The target was a bacterial PD-(D/E)XK endonuclease-like domain-containing protein.

Target sequence: MKKKEDKKSPPYISVSQVRTYLQCGMKYYFRYFEKIQTSPTGPMIRGSSVDKAANDHFDIKADNGFGLKRNDFIDLAVSEHDYNADNAEMDITKQTSRDRLAEISKKYHVTHAQELTPLSKNAVQLKINGDIGLDIPVLGFADLITKDGVVIDNKVRKQNRVNDLTKDIQLVTYADVGNFNKVGIALVTDNKNPKAEIYTAQISDSSKTLVRERIKSVRNGIKKNVFLPAPEGSWYCSEKWCSFWNICPYGDG

Starting nanobody, numbered sequentially: QVQLQESGGGLVQPGGSLRLSCAASGFRFGDDFLSWVRQAPGEGREWVSSITWDDDFIYYADSVKGRFTIARDNVKNTLYLLMDSLKSDDTAVYYCARTIFEFIPHSWGQGTQVTVSS

Here is the predicted structure of the unmutated complex.
Amino acid sequence: MKKKEDKKSPPYISVSQVRTYLQCGMKYYFRYFEKIQTSPTGPMIRGSSVDKAANDHFDIKADNGFGLKRNDFIDLAVSEHDYNADNAEMDITKQTSRDRLAEISKKYHVTHAQELTPLSKNAVQLKINGDIGLDIPVLGFADLITKDGVVIDNKVRKQNRVNDLTKDIQLVTYADVGNFNKVGIALVTDNKNPKAEIYTAQISDSSKTLVRERIKSVRNGIKKNVFLPAPEGSWYCSEKWCSFWNICPYGDG
Amino acid sequence: QVQLQESGGGLVQPGGSLRLSCAASGFRFGDDFLSWVRQAPGEGREWVSSITWDDDFIYYADSVKGRFTIARDNVKNTLYLLMDSLKSDDTAVYYCARTIFEFIPHSWGQGTQVTVSS
Repeated sequence: MKKKEDKKSPPYISVSQVRTYLQCGMKYYFRYFEKIQTSPTGPMIRGSSVDKAANDHFDIKADNGFGLKRNDFIDLAVSEHDYNADNAEMDITKQTSRDRLAEISKKYHVTHAQELTPLSKNAVQLKINGDIGLDIPVLGFADLITKDGVVIDNKVRKQNRVNDLTKDIQLVTYADVGNFNKVGIALVTDNKNPKAEIYTAQISDSSKTLVRERIKSVRNGIKKNVFLPAPEGSWYCSEKWCSFWNICPYGDG
Repeated sequence: QVQLQESGGGLVQPGGSLRLSCAASGFRFGDDFLSWVRQAPGEGREWVSSITWDDDFIYYADSVKGRFTIARDNVKNTLYLLMDSLKSDDTAVYYCARTIFEFIPHSWGQGTQVTVSS
């Protein structure tokens, strides 16, 4: 007889939870209630590897003013990538992914790593543990707060563009909880010839209020066990893009 | 080089205790979301317990709550799982997991076998 676990949402809310819930309530259910383990993807591993190298770079830069040398930065990112790639659902071969990651890391180092300066030692991976009027705290990490008070999120993605930052749930939430008014994305494209760009925006009190209300609505839906599937026709609701396709009643489960 | 290594498993009788360890090298635990997961023969991986990057939040699967304790030692860069009142249902390979995205494993160790047998 199989053991049955009681399922509960985490005792905190994160931006990842909010994004997942808004994308697909069934995906939220499998990931955060059922806690079904899935493998990361190649793009996820490449992005997180750059993030880890960037974190070490800025942690050191806060002390010595310079950060890591280029080759040390790339070596850290490659080491992180190679260790995690064996567990990943890779979109390309491990070797091709490593080579792409090395180019992405080099681009990040010669651009964003030089241009950005942390506010202080405590402004790298700034812990977010805040109260926005919910029954549970908001939890997360802001990648970097710059000396100019800009909340930065690193992104490695296929296209060199961003959505409206004033509506970005992550950046606005971190600005709100941390009491900042300017946010940005340090973007590098995920390919062999990467492009790099920093996008910034000012965040108003009204933007903070709207995002708070969205998070409150998500929390209320979760508390009431409301898990609506993705909108019909959503590209991410498919065998290729959803890790839960084979167990989801709206997929092939 | 980034590595996770679990240890401390073994054979115990029901009601017994074990302490699992997960030593990390090549990175510091202080900024990672850490979990223990387990896999029984013929089953998928099951989440056991998690601890946030600065131990502000610790939580457990209901099946282990009150019996298991997760902890970490930032000086030794080691994650622990203290298991008391072990049951046959706890028999599994236990993995230390570091996650990029909550409950999506980024890194695992090799696992350590726990066998609870009368």

All structures and binding changes here were predicted by computation, and none was checked by measurement.

## Design 1: Pro105Ile

Pro105, in the binder's CDR3, rested against target Gln37. Pro105Ile yielded a binder predicted to grip the target far more firmly than the start, and it became the running best. Ile105 kept that contact, and both it and binder Phe103 gained backbone hydrogen bonds to target Thr38. Proline lacks an amide hydrogen, so replacing it probably let the backbones pair.

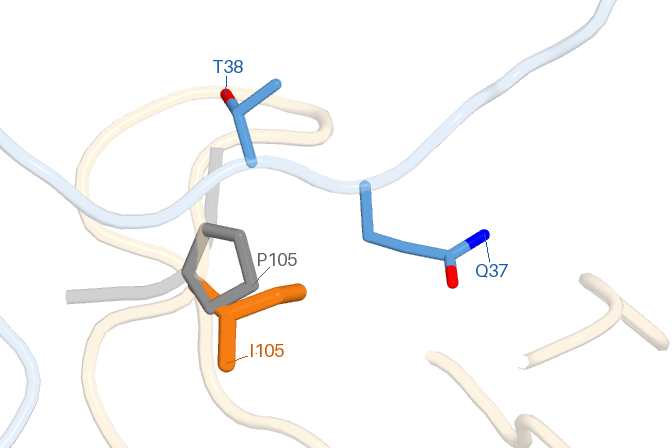
Pro105Ile beside target Gln37 and Thr38, with the old side chain gray, the new one orange and target residues blue. Throughout, dashed lines are the polar contacts of just the one model drawn; the text counts only contacts that most of the models share.

## Design 2: Phe57Leu/Tyr59Met

In CDR2, Phe57 touched target Pro11, Tyr12, Pro137 and Leu139, while Tyr59 touched target Pro10, Pro11, Tyr12 and Lys35. The variant's predicted grip loosened. Leu57 lost Pro137 and Leu139, and Met59 lost Lys35, suggesting that the rings covered this surface better.

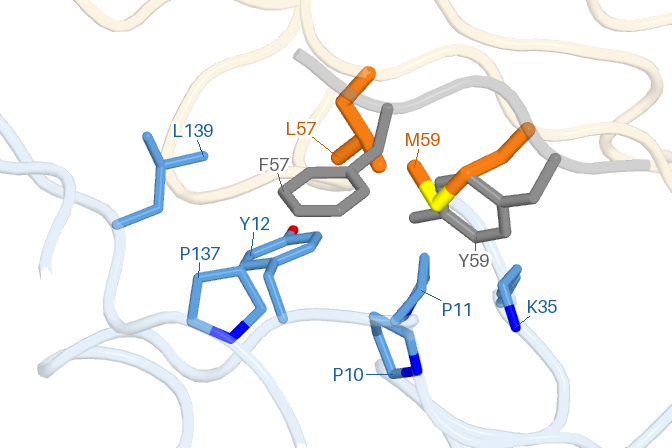
Phe57Leu/Tyr59Met with target Pro10, Pro11, Tyr12, Lys35, Pro137 and Leu139.

## Design 3: Asp31Tyr/Glu102Leu

Asp31 in CDR1 had no stable partner, whereas Glu102 in CDR3 hydrogen-bonded to target Tyr12, Ser14 and Tyr32. In predicted binding, a large advantage went to the running best. The variant could not be placed reliably. Leucine cannot make those bonds, a plausible cause, though Tyr31 may have contributed.

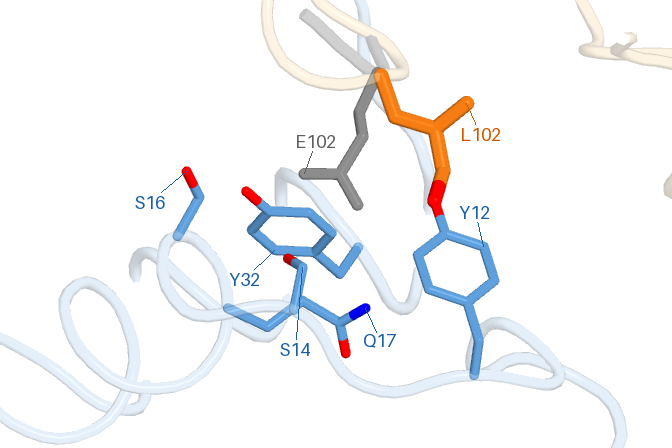
Glu102Leu near target Tyr12, Ser14 and Tyr32.

## Design 4: Tyr59Asn/Phe103Tyr

Tyr59 lay on the target's Pro10 to Tyr12 stretch and Lys35, and Phe103 on target Tyr32 and Lys35. The pair yielded a binder expected to grip far less firmly than the running best. Asn59 only grazed the target, while Tyr103 kept its partners and added target Arg31. Lost packing at 59 could explain this, but the new hydroxyl may also have hurt.

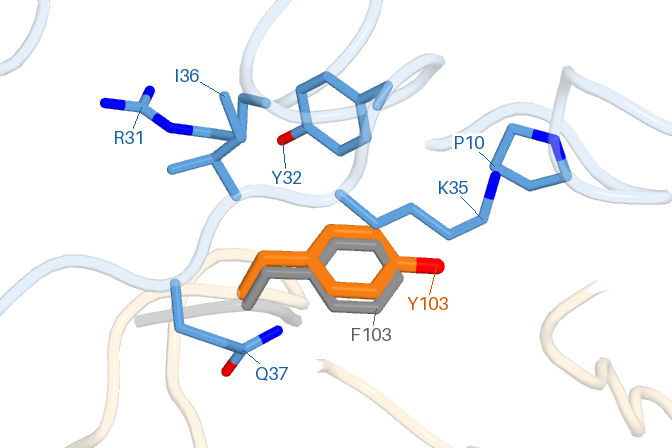
Phe103Tyr among target Arg31, Tyr32 and Lys35.

## Design 5: Phe57Gln/Ile104Leu

Phe57 covered the target patch around Tyr12 and Leu139, and Ile104 in CDR3 met target Arg31, Pro40 and Met44. The modelled grip loosened sharply, and no dependable binding geometry emerged. A polar amide probably suited that hydrophobic patch poorly, although leucine's different branching was not tested separately.

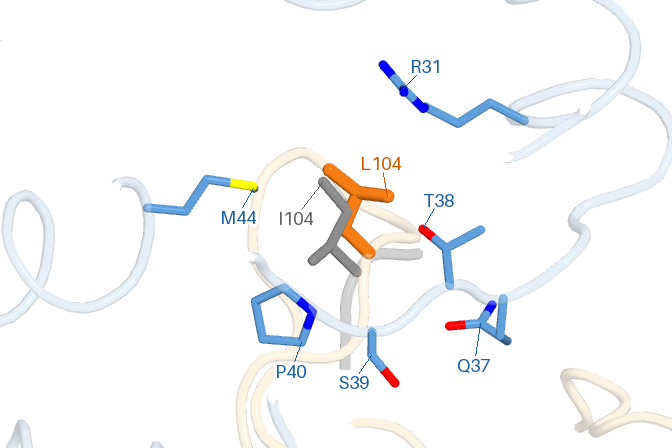
Ile104Leu with target Arg31, Pro40 and Met44.

## Design 6: Ile58Met/His106Ala

Ile58 in CDR2 made no lasting contact, while His106 in CDR3 touched target Tyr83 and hydrogen-bonded to target Asn84 and, through its backbone, Asn87. Against the running best, the predicted advantage went to the variant, and both substitutions were carried forward.

Met58 stayed off the target and Ala106 only brushed it, so local contacts do not explain the gain. The binder may have settled differently, since its Asp31 took over from Asp54 and Asp56 in pairing with target Lys127.

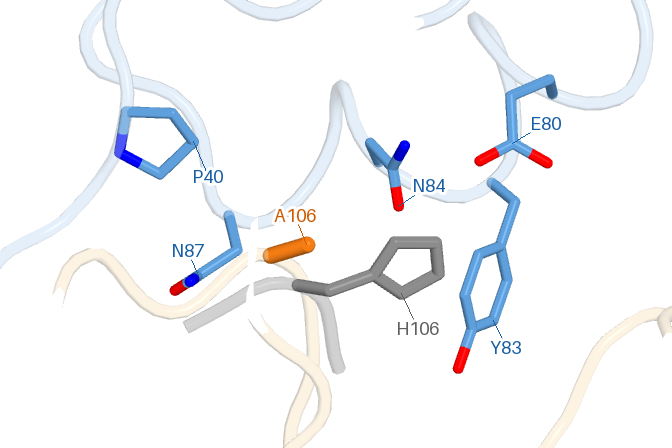
His106Ala near target Tyr83, Asn84 and Asn87.

## Design 7: Thr52Asp/Glu102Tyr

Thr52 in CDR2 sat against target Tyr12 and Leu139, and Glu102 bonded to target Tyr12, Ser14 and Tyr32. The resulting binder was predicted to grip far less firmly than the running best. Its placement was uncertain. Either a charge beside Leu139 or a bulky ring in the glutamate's site could have been responsible.

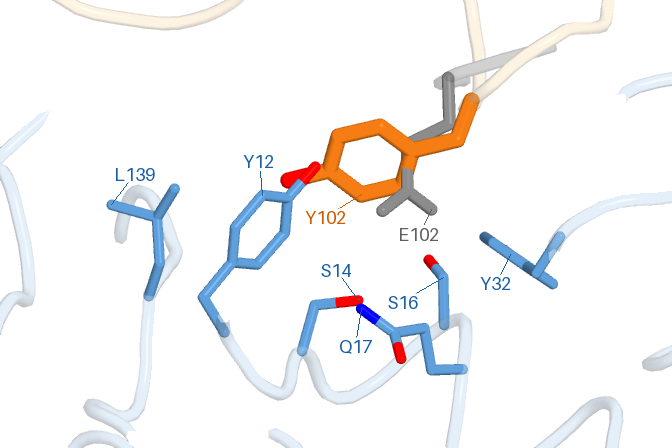
Glu102Tyr with target Tyr12, Ser14, Tyr32 and Leu139.

## Design 8: Glu102Phe

Here Glu102, with the same hydrogen bonds, was replaced alone. The computed grip loosened greatly, again without a trustworthy pose. This isolated position 102 and suggested that the target's clustered hydroxyls need an acceptor such as carboxylate, which a phenyl ring cannot replace.

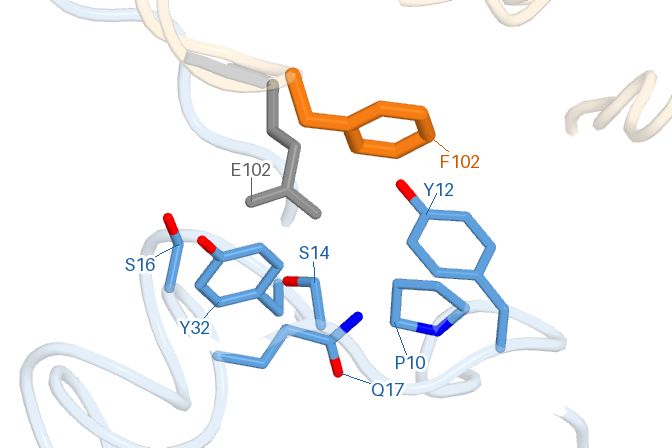
Glu102Phe beside target Tyr12, Ser14 and Tyr32.

## Design 9: Asp31Ala/Ile104Val

Asp31 now formed a salt bridge with target Lys127 and touched Phe141, while Ile104 met target Arg31, Pro40 and Met44. Predicted binding favored the variant, which became the running best. Ala31 lay against target Gln125 and Phe141, and Val104 gave up Met44. Smaller side chains may have eased seating, as binder Phe33 gained contact with target Tyr12, but neither substitution can take sole credit.

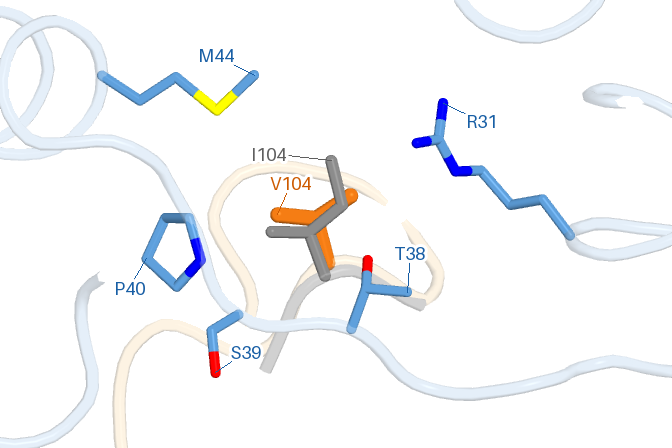
Ile104Val near target Arg31, Pro40 and Met44.

## Design 10: Phe57Gly/Val104Ile

Phe57 spanned its hydrophobic patch, and Val104 touched target Arg31 and Pro40. These substitutions gave a binder modelled to hold far less firmly than the running best. Ile104 regained target Met44, but Gly57 lost the whole patch. Since earlier running bests carried isoleucine, the missing ring was the likelier cause.

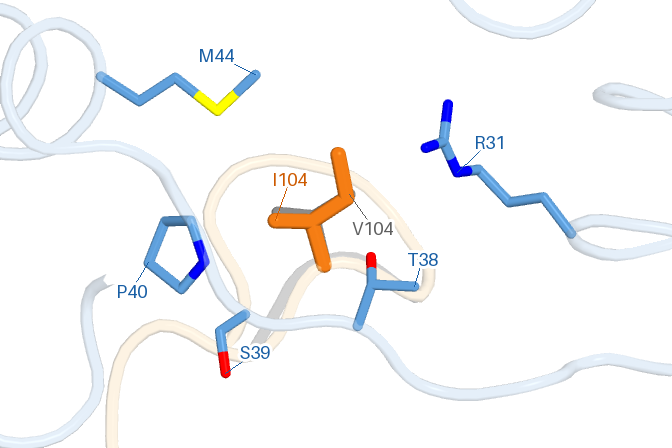
Val104Ile with target Arg31, Pro40 and Met44.

## Design 11: Phe103Trp

Phe103 nestled among target Arg31, Tyr32 and Lys35, its backbone bonded to Thr38. The variant's predicted grip loosened markedly. Trp103 retained all these partners, so its own contacts do not explain the drop. The larger ring may have shifted the binder, whose Val37 and Thr52 lost packing elsewhere.

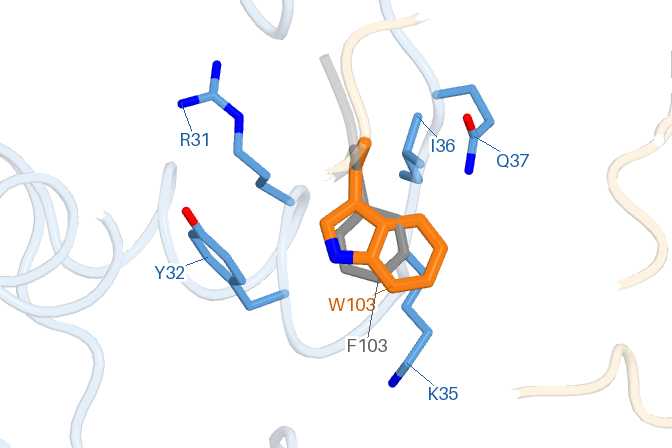
Phe103Trp among target Arg31, Tyr32 and Lys35.

## Design 12: Asp55Trp

Asp55 in CDR2 formed a salt bridge with target Lys127. In computed binding, the running best had the advantage. Trp55 merely skimmed the lysine, so the added bulk apparently did not compensate for the lost charge pair.

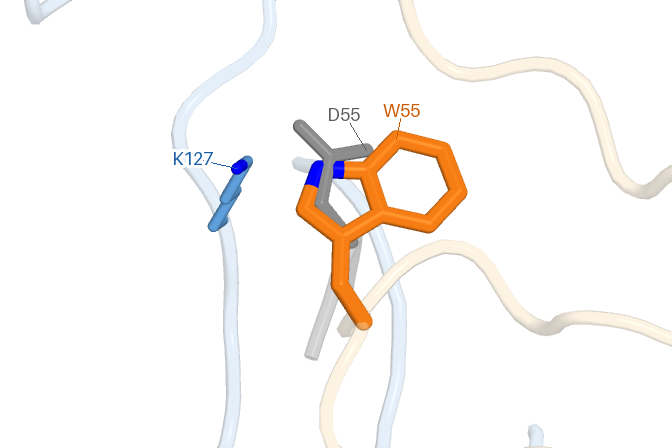
Asp55Trp beside target Lys127.

## Design 13: Thr52Lys/Ile100Leu

Thr52 touched target Tyr12 and Leu139, and Ile100 in CDR3 touched target Pro40. The pair yielded a binder predicted to grip much less firmly than the running best. Leu100 added target Met44, while Lys52 traded its partners for target Phe141. Binder Trp53 lost target Ser14 and Gly140, hinting that the long, charged lysine disturbed CDR2, though it was not tested alone.

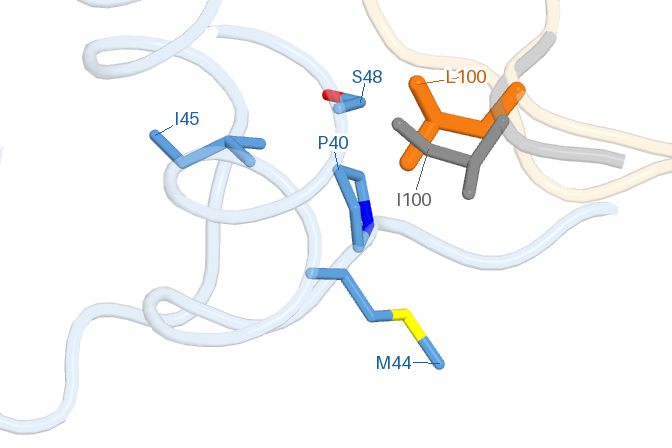
Ile100Leu near target Pro40 and Met44.

## Design 14: Phe57Ile/Phe101Glu

Phe57 contacted target Pro11, Tyr12, Pro137 and Leu139, and Phe101 in CDR3 contacted target Ser16 and Arg31. The predicted grip neither tightened nor loosened appreciably, and the running best stayed. Ile57 reached the entire patch, suggesting that coverage mattered more than aromaticity. Glu101 made only glancing contact.

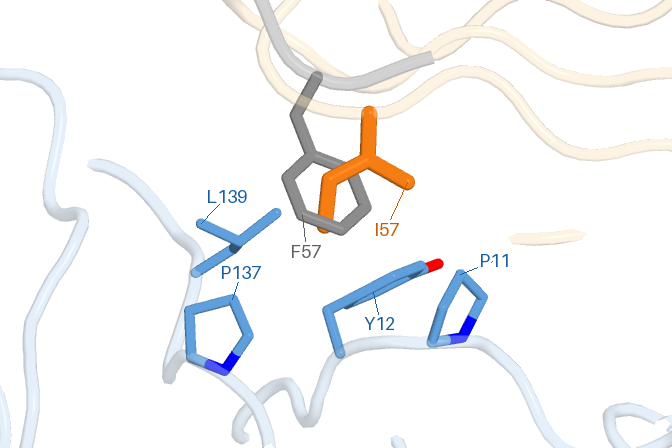
Phe57Ile against target Pro11, Tyr12, Pro137 and Leu139.

## Design 15: Asp55Tyr/Phe101Glu

Asp55 paired with target Lys127, and Phe101 leaned on target Ser16 and Arg31. The predicted advantage lay with the running best. Tyr55 found no steady partner, and Glu101 touched target Met44. Because Phe101Glu was also part of the preceding tie, the broken salt bridge seemed the likelier cause.

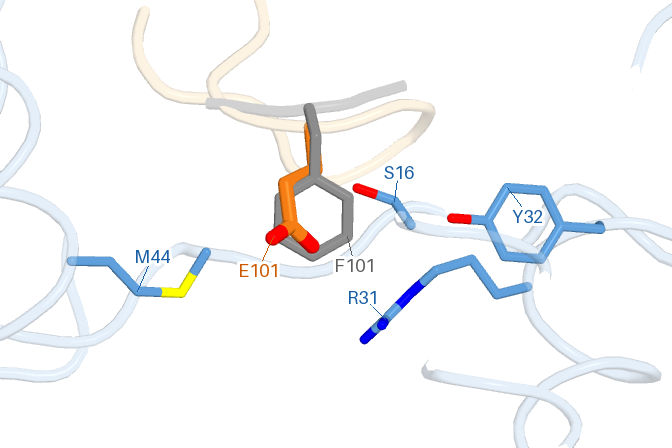
Phe101Glu with target Ser16, Arg31 and Met44.

## Design 16: Asp55Ala/Phe103Met

Asp55 bridged to target Lys127, and Phe103 lay against target Arg31, Tyr32 and Lys35. This binder was expected to grip less firmly than the running best. Ala55 lost the bridge, and Met103 exchanged target Tyr32 for Gln37. Either the missing charge or the lost aromatic packing could account for the result.

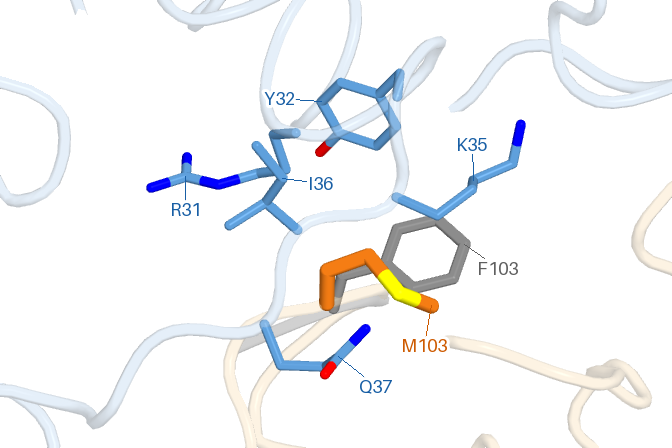
Phe103Met among target Arg31, Tyr32, Lys35 and Gln37.

## Design 17: Phe103Tyr/Val104Gly

Phe103 occupied that same site, with Val104 on target Arg31 and Pro40. The variant's modelled grip loosened greatly. Tyr103 lost target Lys35 and the backbone bond to Thr38, while Gly104 hardly reached the target. Glycine may have left the loop too flexible, although both designs containing Tyr103 fared badly.

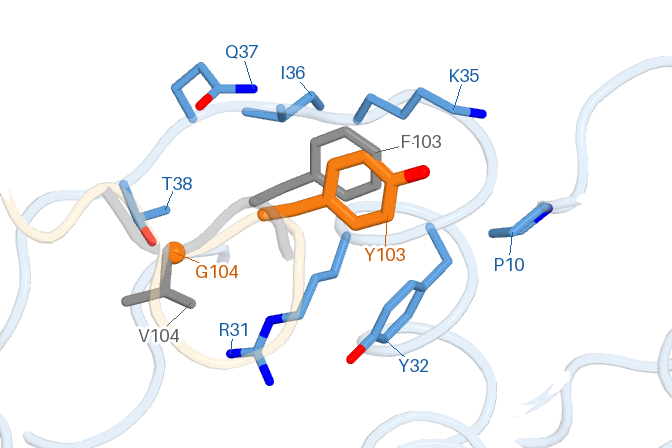
Phe103Tyr/Val104Gly near target Arg31, Tyr32, Lys35 and Thr38.

## What the predictions favor

The best overall was design 9, which differed from the start by Asp31Ala/Ile58Met/Ile104Val/Pro105Ile/His106Ala and was predicted to bind far better.

Final sequence: QVQLQESGGGLVQPGGSLRLSCAASGFRFGADFLSWVRQAPGEGREWVSSITWDDDFMYYADSVKGRFTIARDNVKNTLYLLMDSLKSDDTAVYYCARTIFEFVIASWGQGTQVTVSS

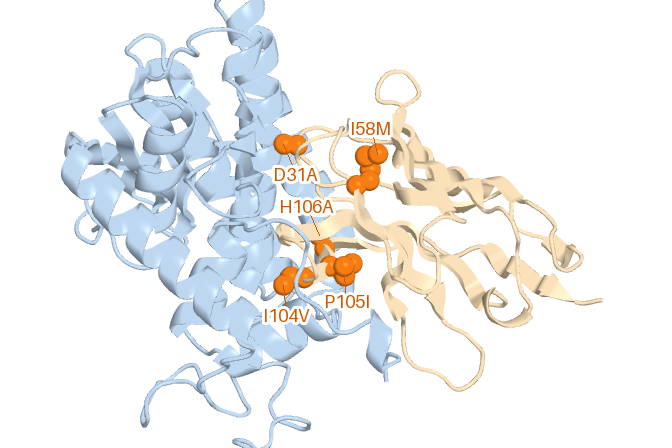
The final complex, with the target pale blue, the binder pale orange and side chains that differ from the start as orange spheres.

In the binder's CDR3, the predictions favor glutamate at 102 for the hydroxyls of target Tyr12, Ser14 and Tyr32, phenylalanine at 103, a small branched side chain at 104, and isoleucine at 105, whose backbone can pair with target Thr38. In CDR2, they favor threonine at 52, aspartate at 55 facing target Lys127, tyrosine at 59, and a hydrophobic residue at 57 that reaches target Pro11, Tyr12, Pro137 and Leu139. Alanines at 31 and 106 are supported only as parts of paired substitutions.

The predictions argue against proline at 105, hydrophobic or aromatic residues at 102, tryptophan at 103 and losing the charge at 55. With less certainty, since these came in pairs, they also disfavor a charge at 52, glycine or glutamine at 57, tyrosine at 103 and glycine at 104.